Sequence Changes in a Minibinder Against a Sphingobacterium Acetyltransferase

The target is spermine/spermidine acetyltransferase from Sphingobacterium, with the sequence MIPIVYRRAMESDLTFLLDLLLKTMTQHLIAAALPTTRDSHLQRIKYKFEHAAIIEYNHIPIGLLKTEKGRAHIELIQIQIDPRYQGKGLGKKILKDLINEAIYEGKSISLHVLKTNKAQKLYFSLGFEIIGEDEHSYHMKYSNKDKILKNRSAL

The starting minibinder, of 73 residues, has the sequence SELEEAVAFGIDIFLFNLMSQSDGKFTSDSPSMVAQMADIAIDELRSRGLNGYSREEVERKVAAAFERLRRKM

Computed backbone of the complex, before any changes:
Amino acid sequence: MIPIVYRRAMESDLTFLLDLLLKTMTQHLIAAALPTTRDSHLQRIKYKFEHAAIIEYNHIPIGLLKTEKGRAHIELIQIQIDPRYQGKGLGKKILKDLINEAIYEGKSISLHVLKTNKAQKLYFSLGFEIIGEDEHSYHMKYSNKDKILKNRSAL
Amino acid sequence: SELEEAVAFGIDIFLFNLMSQSDGKFTSDSPSMVAQMADIAIDELRSRGLNGYSREEVERKVAAAFERLRRKM
């Protein structure tokens, strides 16, 4: 696997991000009766934009990773990969990178996922556990049990 | 109104982010979704300096607005 690089998203990336959202979200937004306008996509991109990273593969922007990182916790807000790069194991690699960061820093990770989303199988296989549920979605958490072992080893 | 804008924003952002981690299928509401949409709406109101809305009030508005959206789905 060629290394993935993450860099802070900047306003110069907005054209790429608008195109990425159009490619990946338009049919879903129509089905949910949500707007597909440029202004609506800009609001979605700019929501917590200081937490947005561009995913690069061979120096080419291929996706967006938006995570809110606190002292003890990381919230995975959004992960999107250009359709041309999907199905190549890159989503799993990106999640493993995030998990490794969380382990090193002694943090947990949480996310929300629709029950119908096949990505929940991937999250489960990586050690995420369900900690909450509503009619249509799961709240999932990686509880960084290895951080406890790391800290105890250093003692 | 500022409240109505924040409510619409909370619904849009929550559903968008939920679909962005999924294959995008979404067919009904739940009380937990309303609470999370309200969290986003409240954070937006606070970022605008508008701290006078109770969580109960925001959740009620979110529930009503989300119900109207569901009828269009």
């Amino acid at each position: 696997m060629i290394p993935i690089v993450y860099r802070r998203a900047m306003e110069s990336d907005l054209t790429f991000l608008l195109d990425l959202l159009l490619k990946t979200m338009t049919q879903h937004l129509i089905a949910a009766a949500l707007p597909t306008t440029r202004d609506s996509h800009l609001q979605r991109i700019k929501y917590k934009f200081e937490h947005a990273a561009i995913i690069e593969y061979n120096h080419i922007p291929i996706g967006l990773l938006k995570t809110e990182k606190g002292r003890a916790h990381i919230e995975l807000i959004q992960i999107q990969i250009d359709p041309r790069y999907q199905g190549k194991g890159l989503g799993k690699k990106i999640l493993k990178d995030l998990i490794n960061e969380a382990i090193y820093e002694g943090k947990s990770i949480s996310l929300h996922v629709l029950k119908t989303n096949k990505a929940q199988k991937l999250y489960f296989s990586l050690g995420f556990e369900i900690i909450g549920e509503d009619e249509h979605s799961y709240h999932m958490k990686y509880s960084n049990k290895d951080k406890i072992l790391k800290n105890r080893s250093a003692l | 109104s500022e409240l109505e804008e924040a409510v619409a924003f909370g619904i849009d952002i929550f559903l968008f982010n939920l679909m962005s981690q999924s294959d995008g299928k979404f067919t009904s509401d739940s009380p937990s979704m309303v609470a999370q949409m309200a969290d986003i709406a409240i954070d937006e109101l606070r970022s605008r300096g508008l701290n006078g809305y109770s969580r109960e009030e925001v959740e009620r508005k979110v529930a009503a607005a989300f119900e109207r959206l569901r009828r269009k789905m």

Structures and binding outcomes alike are computed from modelled complexes rather than measured.

In the first mutant, Ile13Ser, predicted target engagement is reduced relative to the parent, meaning the best design so far. Ile13, in the binder's first helix, rests against target Arg44 and Tyr47. With serine the complex cannot be modelled reliably, probably because a small polar group cannot cover those side chains.

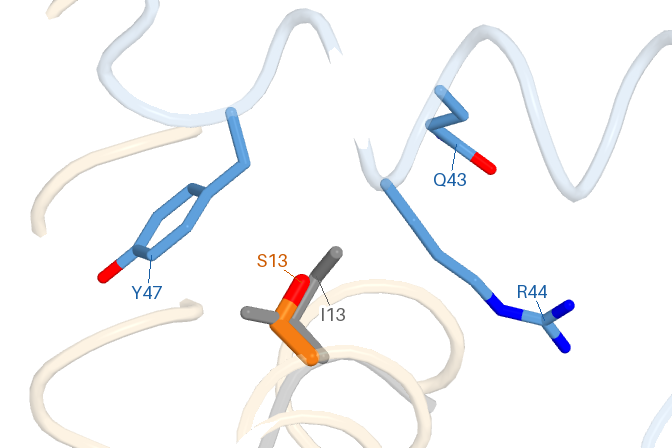
Ile13Ser beside target Arg44 and Tyr47, with the old side chain gray, the new one orange and target residues blue. These views use one predicted model apiece and draw its polar contacts as dashes; some don't hold up in repeat predictions, and the text doesn't count them.

With Gly24Ser, the binder is predicted to grip the target about as well as before. The loop glycine only grazes target His28 and Leu114, whereas serine hydrogen-bonds to target Thr116, and its neighbours gain contacts too. These additions bring no clear advantage, and the parent stands.

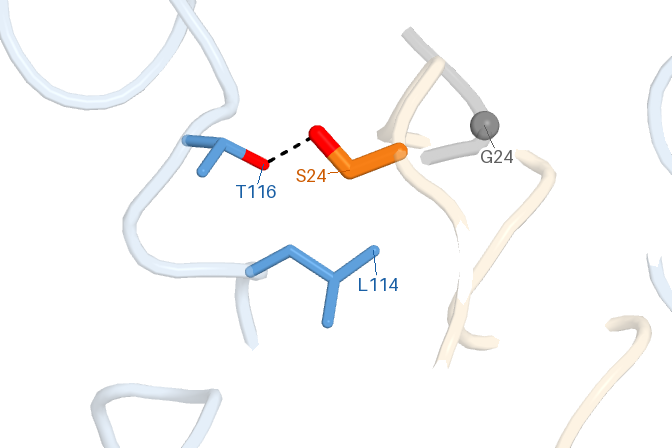
Gly24Ser near target Leu114 and Thr116, with the old binder laid onto the new pose.

The predicted effect of Phe16Lys on binding is strongly negative. Phe16 reaches from the first helix to target Leu21, Met25, Leu29 and Arg44. Lysine would bring a positive charge into largely hydrophobic surroundings beside an arginine, which may explain why no dependable bound arrangement emerges.

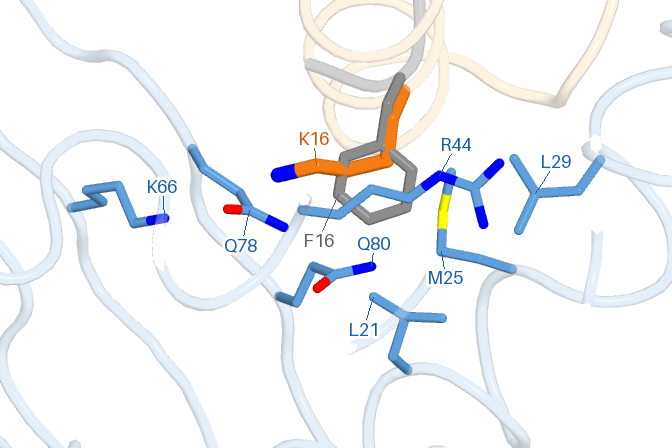
Phe16Lys among target Leu21, Met25, Leu29 and Arg44.

Once Phe16Asn and Asp29Glu are introduced, predicted binding is neither tighter nor weaker, and neither change is kept. Asn16 retains only target Arg44, while binder Met19 picks up target Leu29, perhaps compensating for the missing ring. Binder Glu29, in the loop, remains peripheral. In this combination at least, a neutral polar residue is tolerated at position 16.

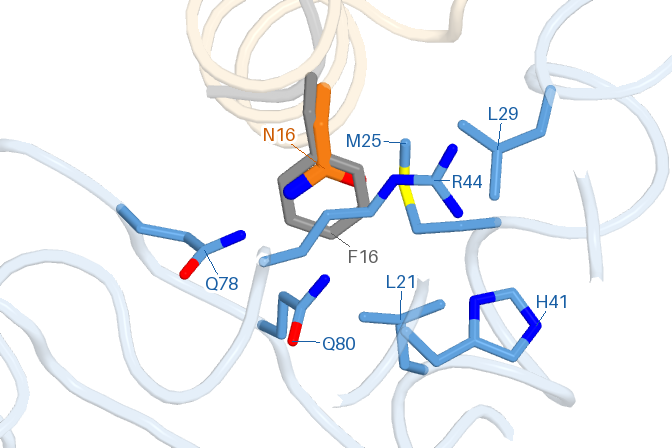
Phe16Asn with target Leu21, Met25, Leu29 and Arg44.

When the binder carries Ser22Gly, its predicted affinity rises, and this mutant becomes the parent. The loop serine lies against target Leu114 and Asn117; glycine only brushes the latter, but binder Met33 now meets target His136. The freedom of a glycine backbone may let the binder settle more favourably.

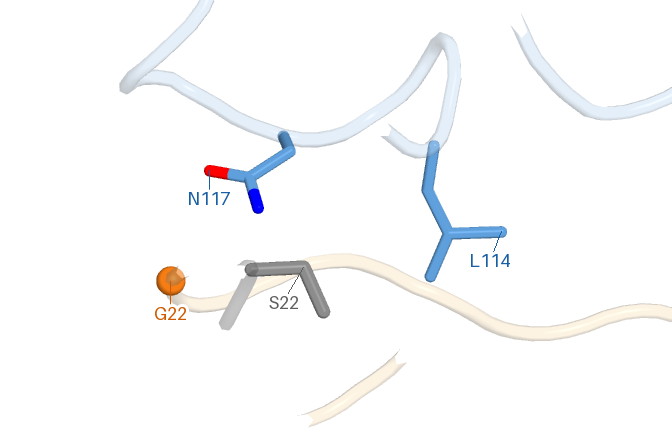
Ser22Gly next to target Leu114 and Asn117.

Thr27Asp reduces predicted engagement relative to this new parent. Both the old and the new loop residue make only glancing contact with target His136, so the contacts do not explain the loss.

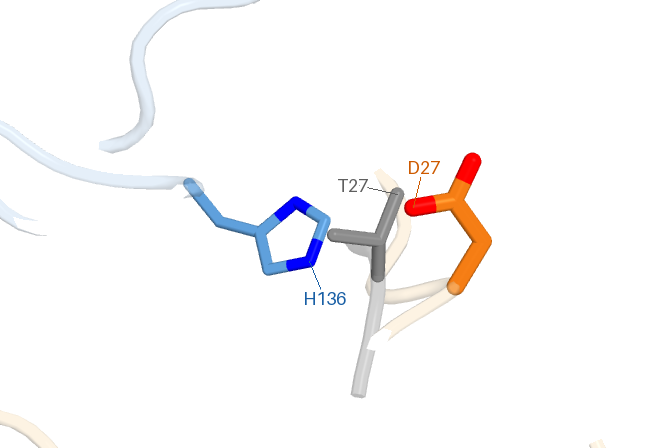
Thr27Asp beside target His136.

With Phe16Val, Leu18Ile and Ile40Lys, the modelled grip is far worse, and the binder has no reliable placement. In the parent, Phe16 covers the hydrophobic patch around target Met25, Leu18 lies along the target strand from His112 to Leu114, and Ile40, in the second helix, skims target Tyr47. Beta-branched side chains may suit both the first helix and its packing poorly, but no single change can be blamed.

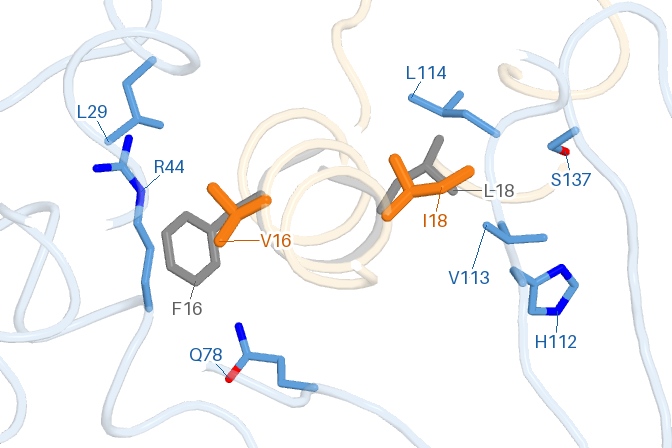
Phe16Val and Leu18Ile with target Leu29, Arg44, His112 and Leu114.

The combined effect of Gly22Tyr, Thr27Tyr and Ser30Tyr on predicted binding is negative. Binder Tyr22 reaches target Ala119, but the other tyrosines find no lasting partner, where their predecessors lightly touched the target loop around His136. The binder's loop may accommodate so much bulk poorly.

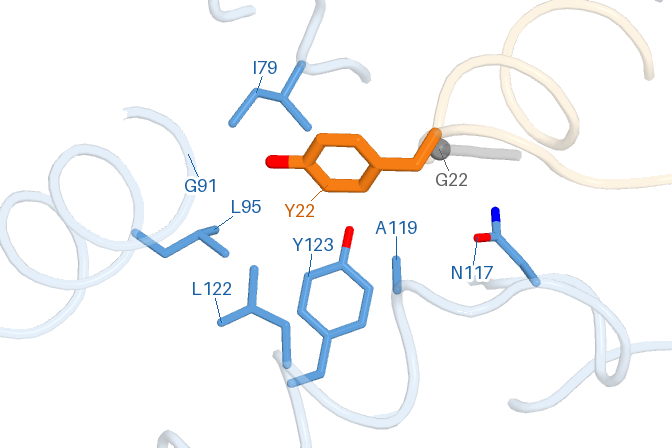
Gly22Tyr near target Asn117, Ala119 and Tyr123.

Once Gln21Arg, Ser30Ala and Met73Phe are introduced, the design is predicted to be a weaker binder. Like the loop glutamine, Arg21 hydrogen-bonds to the backbone of target Ile77, but it trades bonds to target Leu76 and Asn117 for His112 and Tyr123. Binder Ala30 stays marginal, and the terminal Phe73 adds target Ala33 to Ala32. Elsewhere, binder Ser20 and Met33 lose target Gln78 and His136 respectively, which may outweigh the gains.

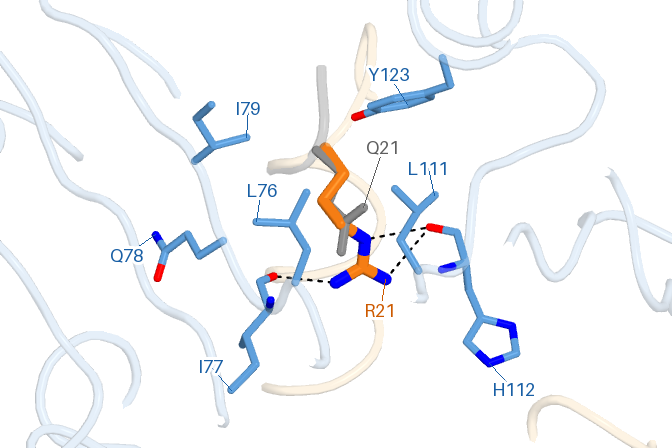
Gln21Arg among target Leu76, Ile77, His112 and Tyr123.

Should the binder carry Ile13Val, its affinity is expected to fall. Valine keeps target Tyr47 but no longer reaches Arg44. Together with the serine mutant, this suggests that position 13 needs length as well as hydrophobic character.

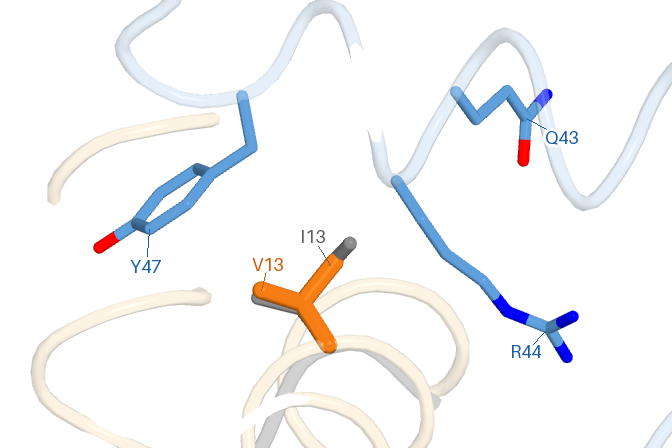
Ile13Val beside target Gln43, Arg44 and Tyr47.

Asp12Asn with Gly22Ser sharply reduces predicted engagement, leaving no trustworthy model of the complex. Asp12, in the first helix, forms a salt bridge with target Arg44 that neutral asparagine cannot reproduce. Restoring binder Ser22 undoes the earlier gain, but the starting design docked with that serine, so the lost charge is the likelier main cause.

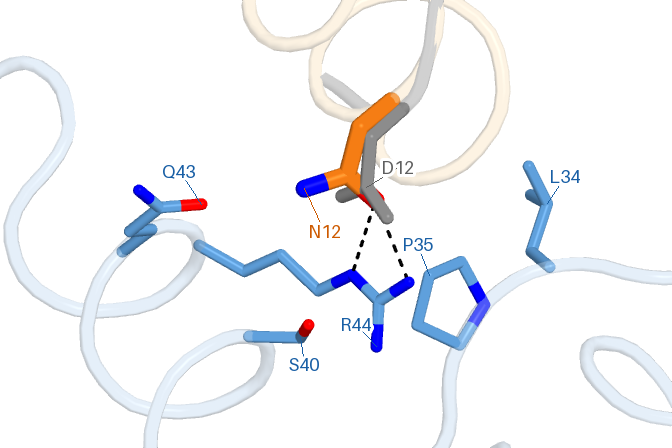
Asp12Asn near target Leu34, Gln43 and Arg44.

With Leu69Glu, the binder is predicted to hold the target far less well. Leu69, in the third helix, sits against target Ala33 and Leu34. These nonpolar side chains offer a carboxylate nothing in exchange for shedding water, a plausible reason why the mutant finds no convincing position on the target.

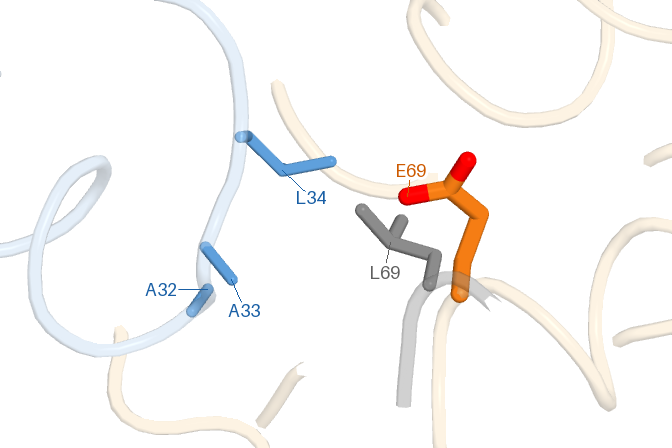
Leu69Glu facing target Ala32, Ala33 and Leu34.

The computed effect of Asn17Ile and Phe26Met on binding is negative. Both turn marginal contacts into packing, Ile17 in the first helix against target Tyr47 and Ile77, and Met26 in the loop against target Leu114. Meanwhile target Leu29 passes from binder Phe16 to Met19. That exchange also appeared in a neutral mutant, so the contacts leave this decline unexplained.

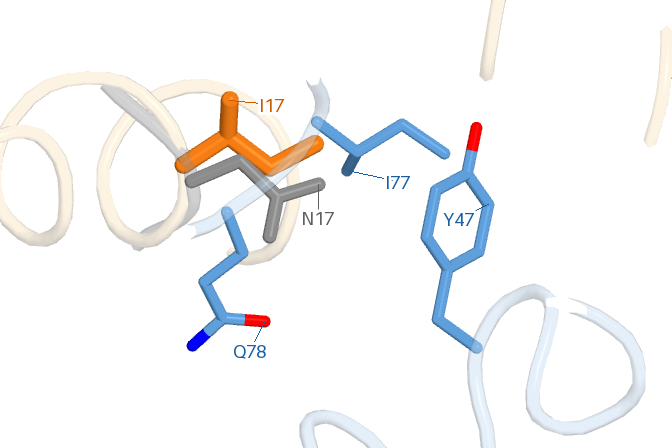
Asn17Ile with target Tyr47, Ile77 and Gln78.

Once Phe16Asn is introduced alongside Met73Leu, predicted binding weakens. Asn16 again keeps only target Arg44, and binder Met19 again takes up target Leu29, while Leu73 adds target Ala33. Losing the ring is a plausible cost, but asparagine was tolerated earlier, so the accompanying changes or the different parent may matter.

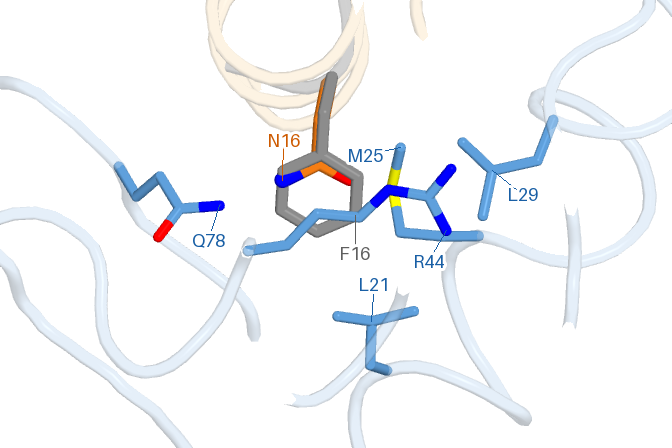
Phe16Asn among target Leu21, Met25, Leu29 and Arg44.

If the binder carries Asp12Val, its predicted affinity falls steeply. Valine cannot form the salt bridge to target Arg44, and the bound geometry becomes uncertain. This single change isolates position 12 and supports the inference that its charge matters.

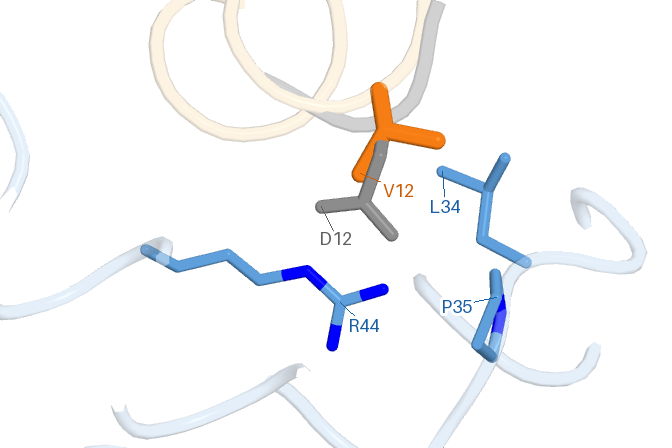
Asp12Val beside target Leu34, Pro35 and Arg44.

Asp23Gly, Ser30His and Gln36Arg together improve predicted engagement, and all three pass into the parent. The binder's backbone at position 23 switches its hydrogen bond from target Asn117 to His28. At previously marginal positions, His30 settles against target Asp134 and Glu135, and Arg36, in the second helix, hydrogen-bonds to target His112. The loop appears to reseat, with binder Phe26 gaining target Leu114 and binder Gln21 losing its bonds to target Leu76 and Ile77. The individual contributions cannot be separated.

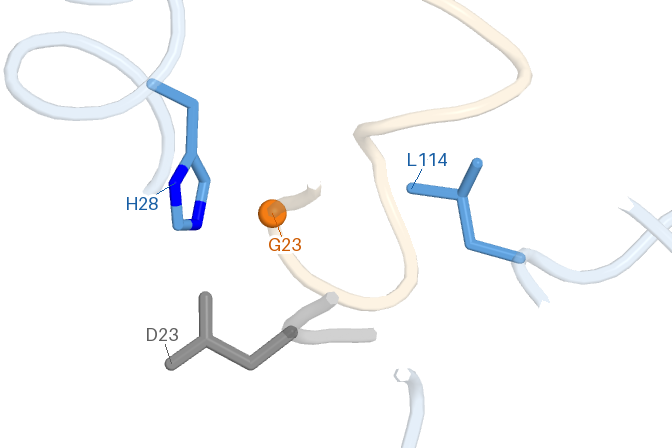
Asp23Gly near target His28 and Leu114, with the old binder superposed on the new pose.

With Asp12Gly, Leu18Phe and Ile40Met, the predicted grip is much poorer, and no credible complex results. Glycine removes the salt bridge to target Arg44, which may suffice given the other changes at position 12. Phenylalanine could also crowd target His112, Val113, Leu114 and Ser137, where leucine fitted, while methionine replaces a residue that scarcely meets the target.

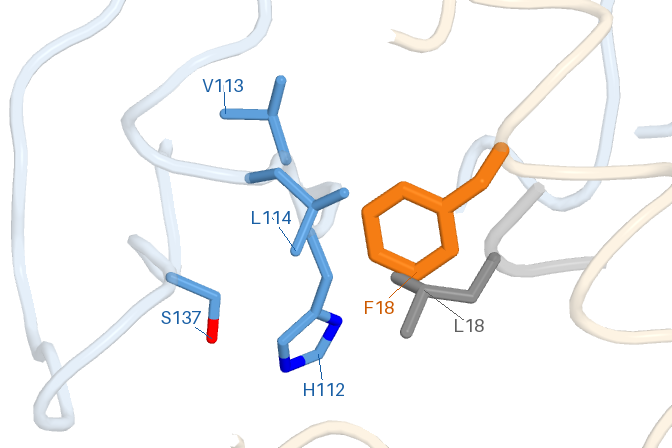
Leu18Phe against target His112, Val113, Leu114 and Ser137.

The predicted effect of Phe14Tyr and His30Ser is strongly positive, and both are carried forward. Phe14, in the first helix, has no persistent target contact, and tyrosine only approaches target Asp134 and Ser137. The restored serine gives up the histidine's packing. Elsewhere, target Asp134 exchanges a hydrogen bond with binder Ser32 for packing with binder Met33, and binder Ser28 gains a backbone hydrogen bond to target His136. An indirect improvement in fit is possible, but these modest shifts hardly explain so large a gain.

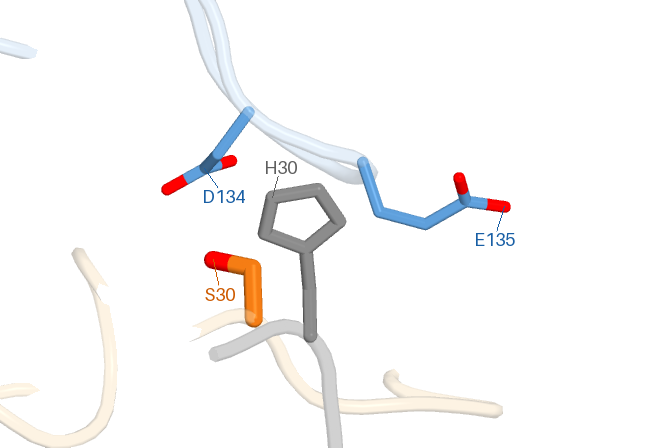
His30Ser beside target Asp134 and Glu135.

Once Met33Ser and Arg36Tyr are introduced into the second helix, the design is expected to bind more weakly. Ser33 replaces packing against target Asp134 and His136 with a hydrogen bond to the aspartate. Tyr36 still meets target His112 but loses the salt bridge that the parent's arginine makes with target Asp134. Either loss could contribute.

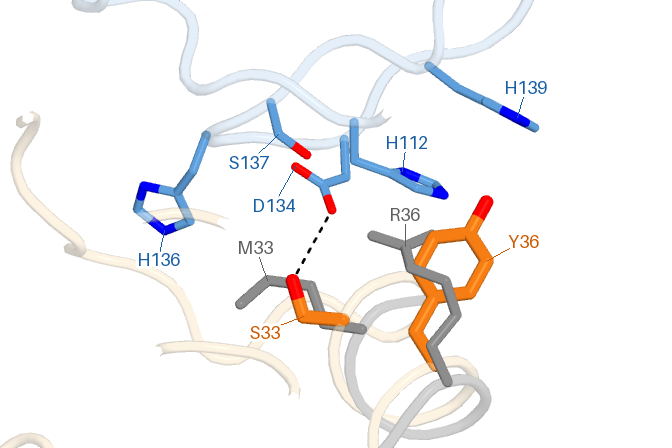
Arg36Tyr and Met33Ser with target His112, Asp134 and His136.

The best design overall therefore carries Phe14Tyr, Ser22Gly, Asp23Gly and Gln36Arg. Its interface is modelled with confidence, and it is predicted to bind far better than the start. Its sequence is SELEEAVAFGIDIYLFNLMSQGGGKFTSDSPSMVARMADIAIDELRSRGLNGYSREEVERKVAAAFERLRRKM

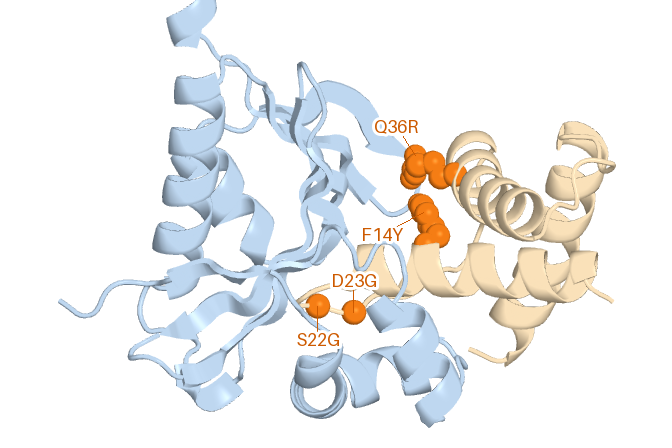
The final complex, with the target pale blue, the binder pale orange and side chains that differ from the start as orange spheres.

Against this target, the predictions favour an aspartate at binder position 12 to pair with target Arg44, and a hydrophobic residue with isoleucine's reach at 13 to span target Arg44 and Tyr47. They favour leucine at binder position 69 against target Ala33 and Leu34, and phenylalanine at 16 on the patch around target Met25, although asparagine is tolerated in one combination. Leucine at 18 also seems worth keeping, though it is never varied alone.

In the binder's loop, glycine is preferred at 22. Binder Gly23, Tyr14, Met33 and Arg36 are supported only through combined changes, the last three lying near target Asp134. The predictions argue against removing the charge at 12, shortening 13, placing lysine at 16 or glutamate at 69, and loading the loop with tyrosines. Added contacts alone are a poor guide to predicted affinity.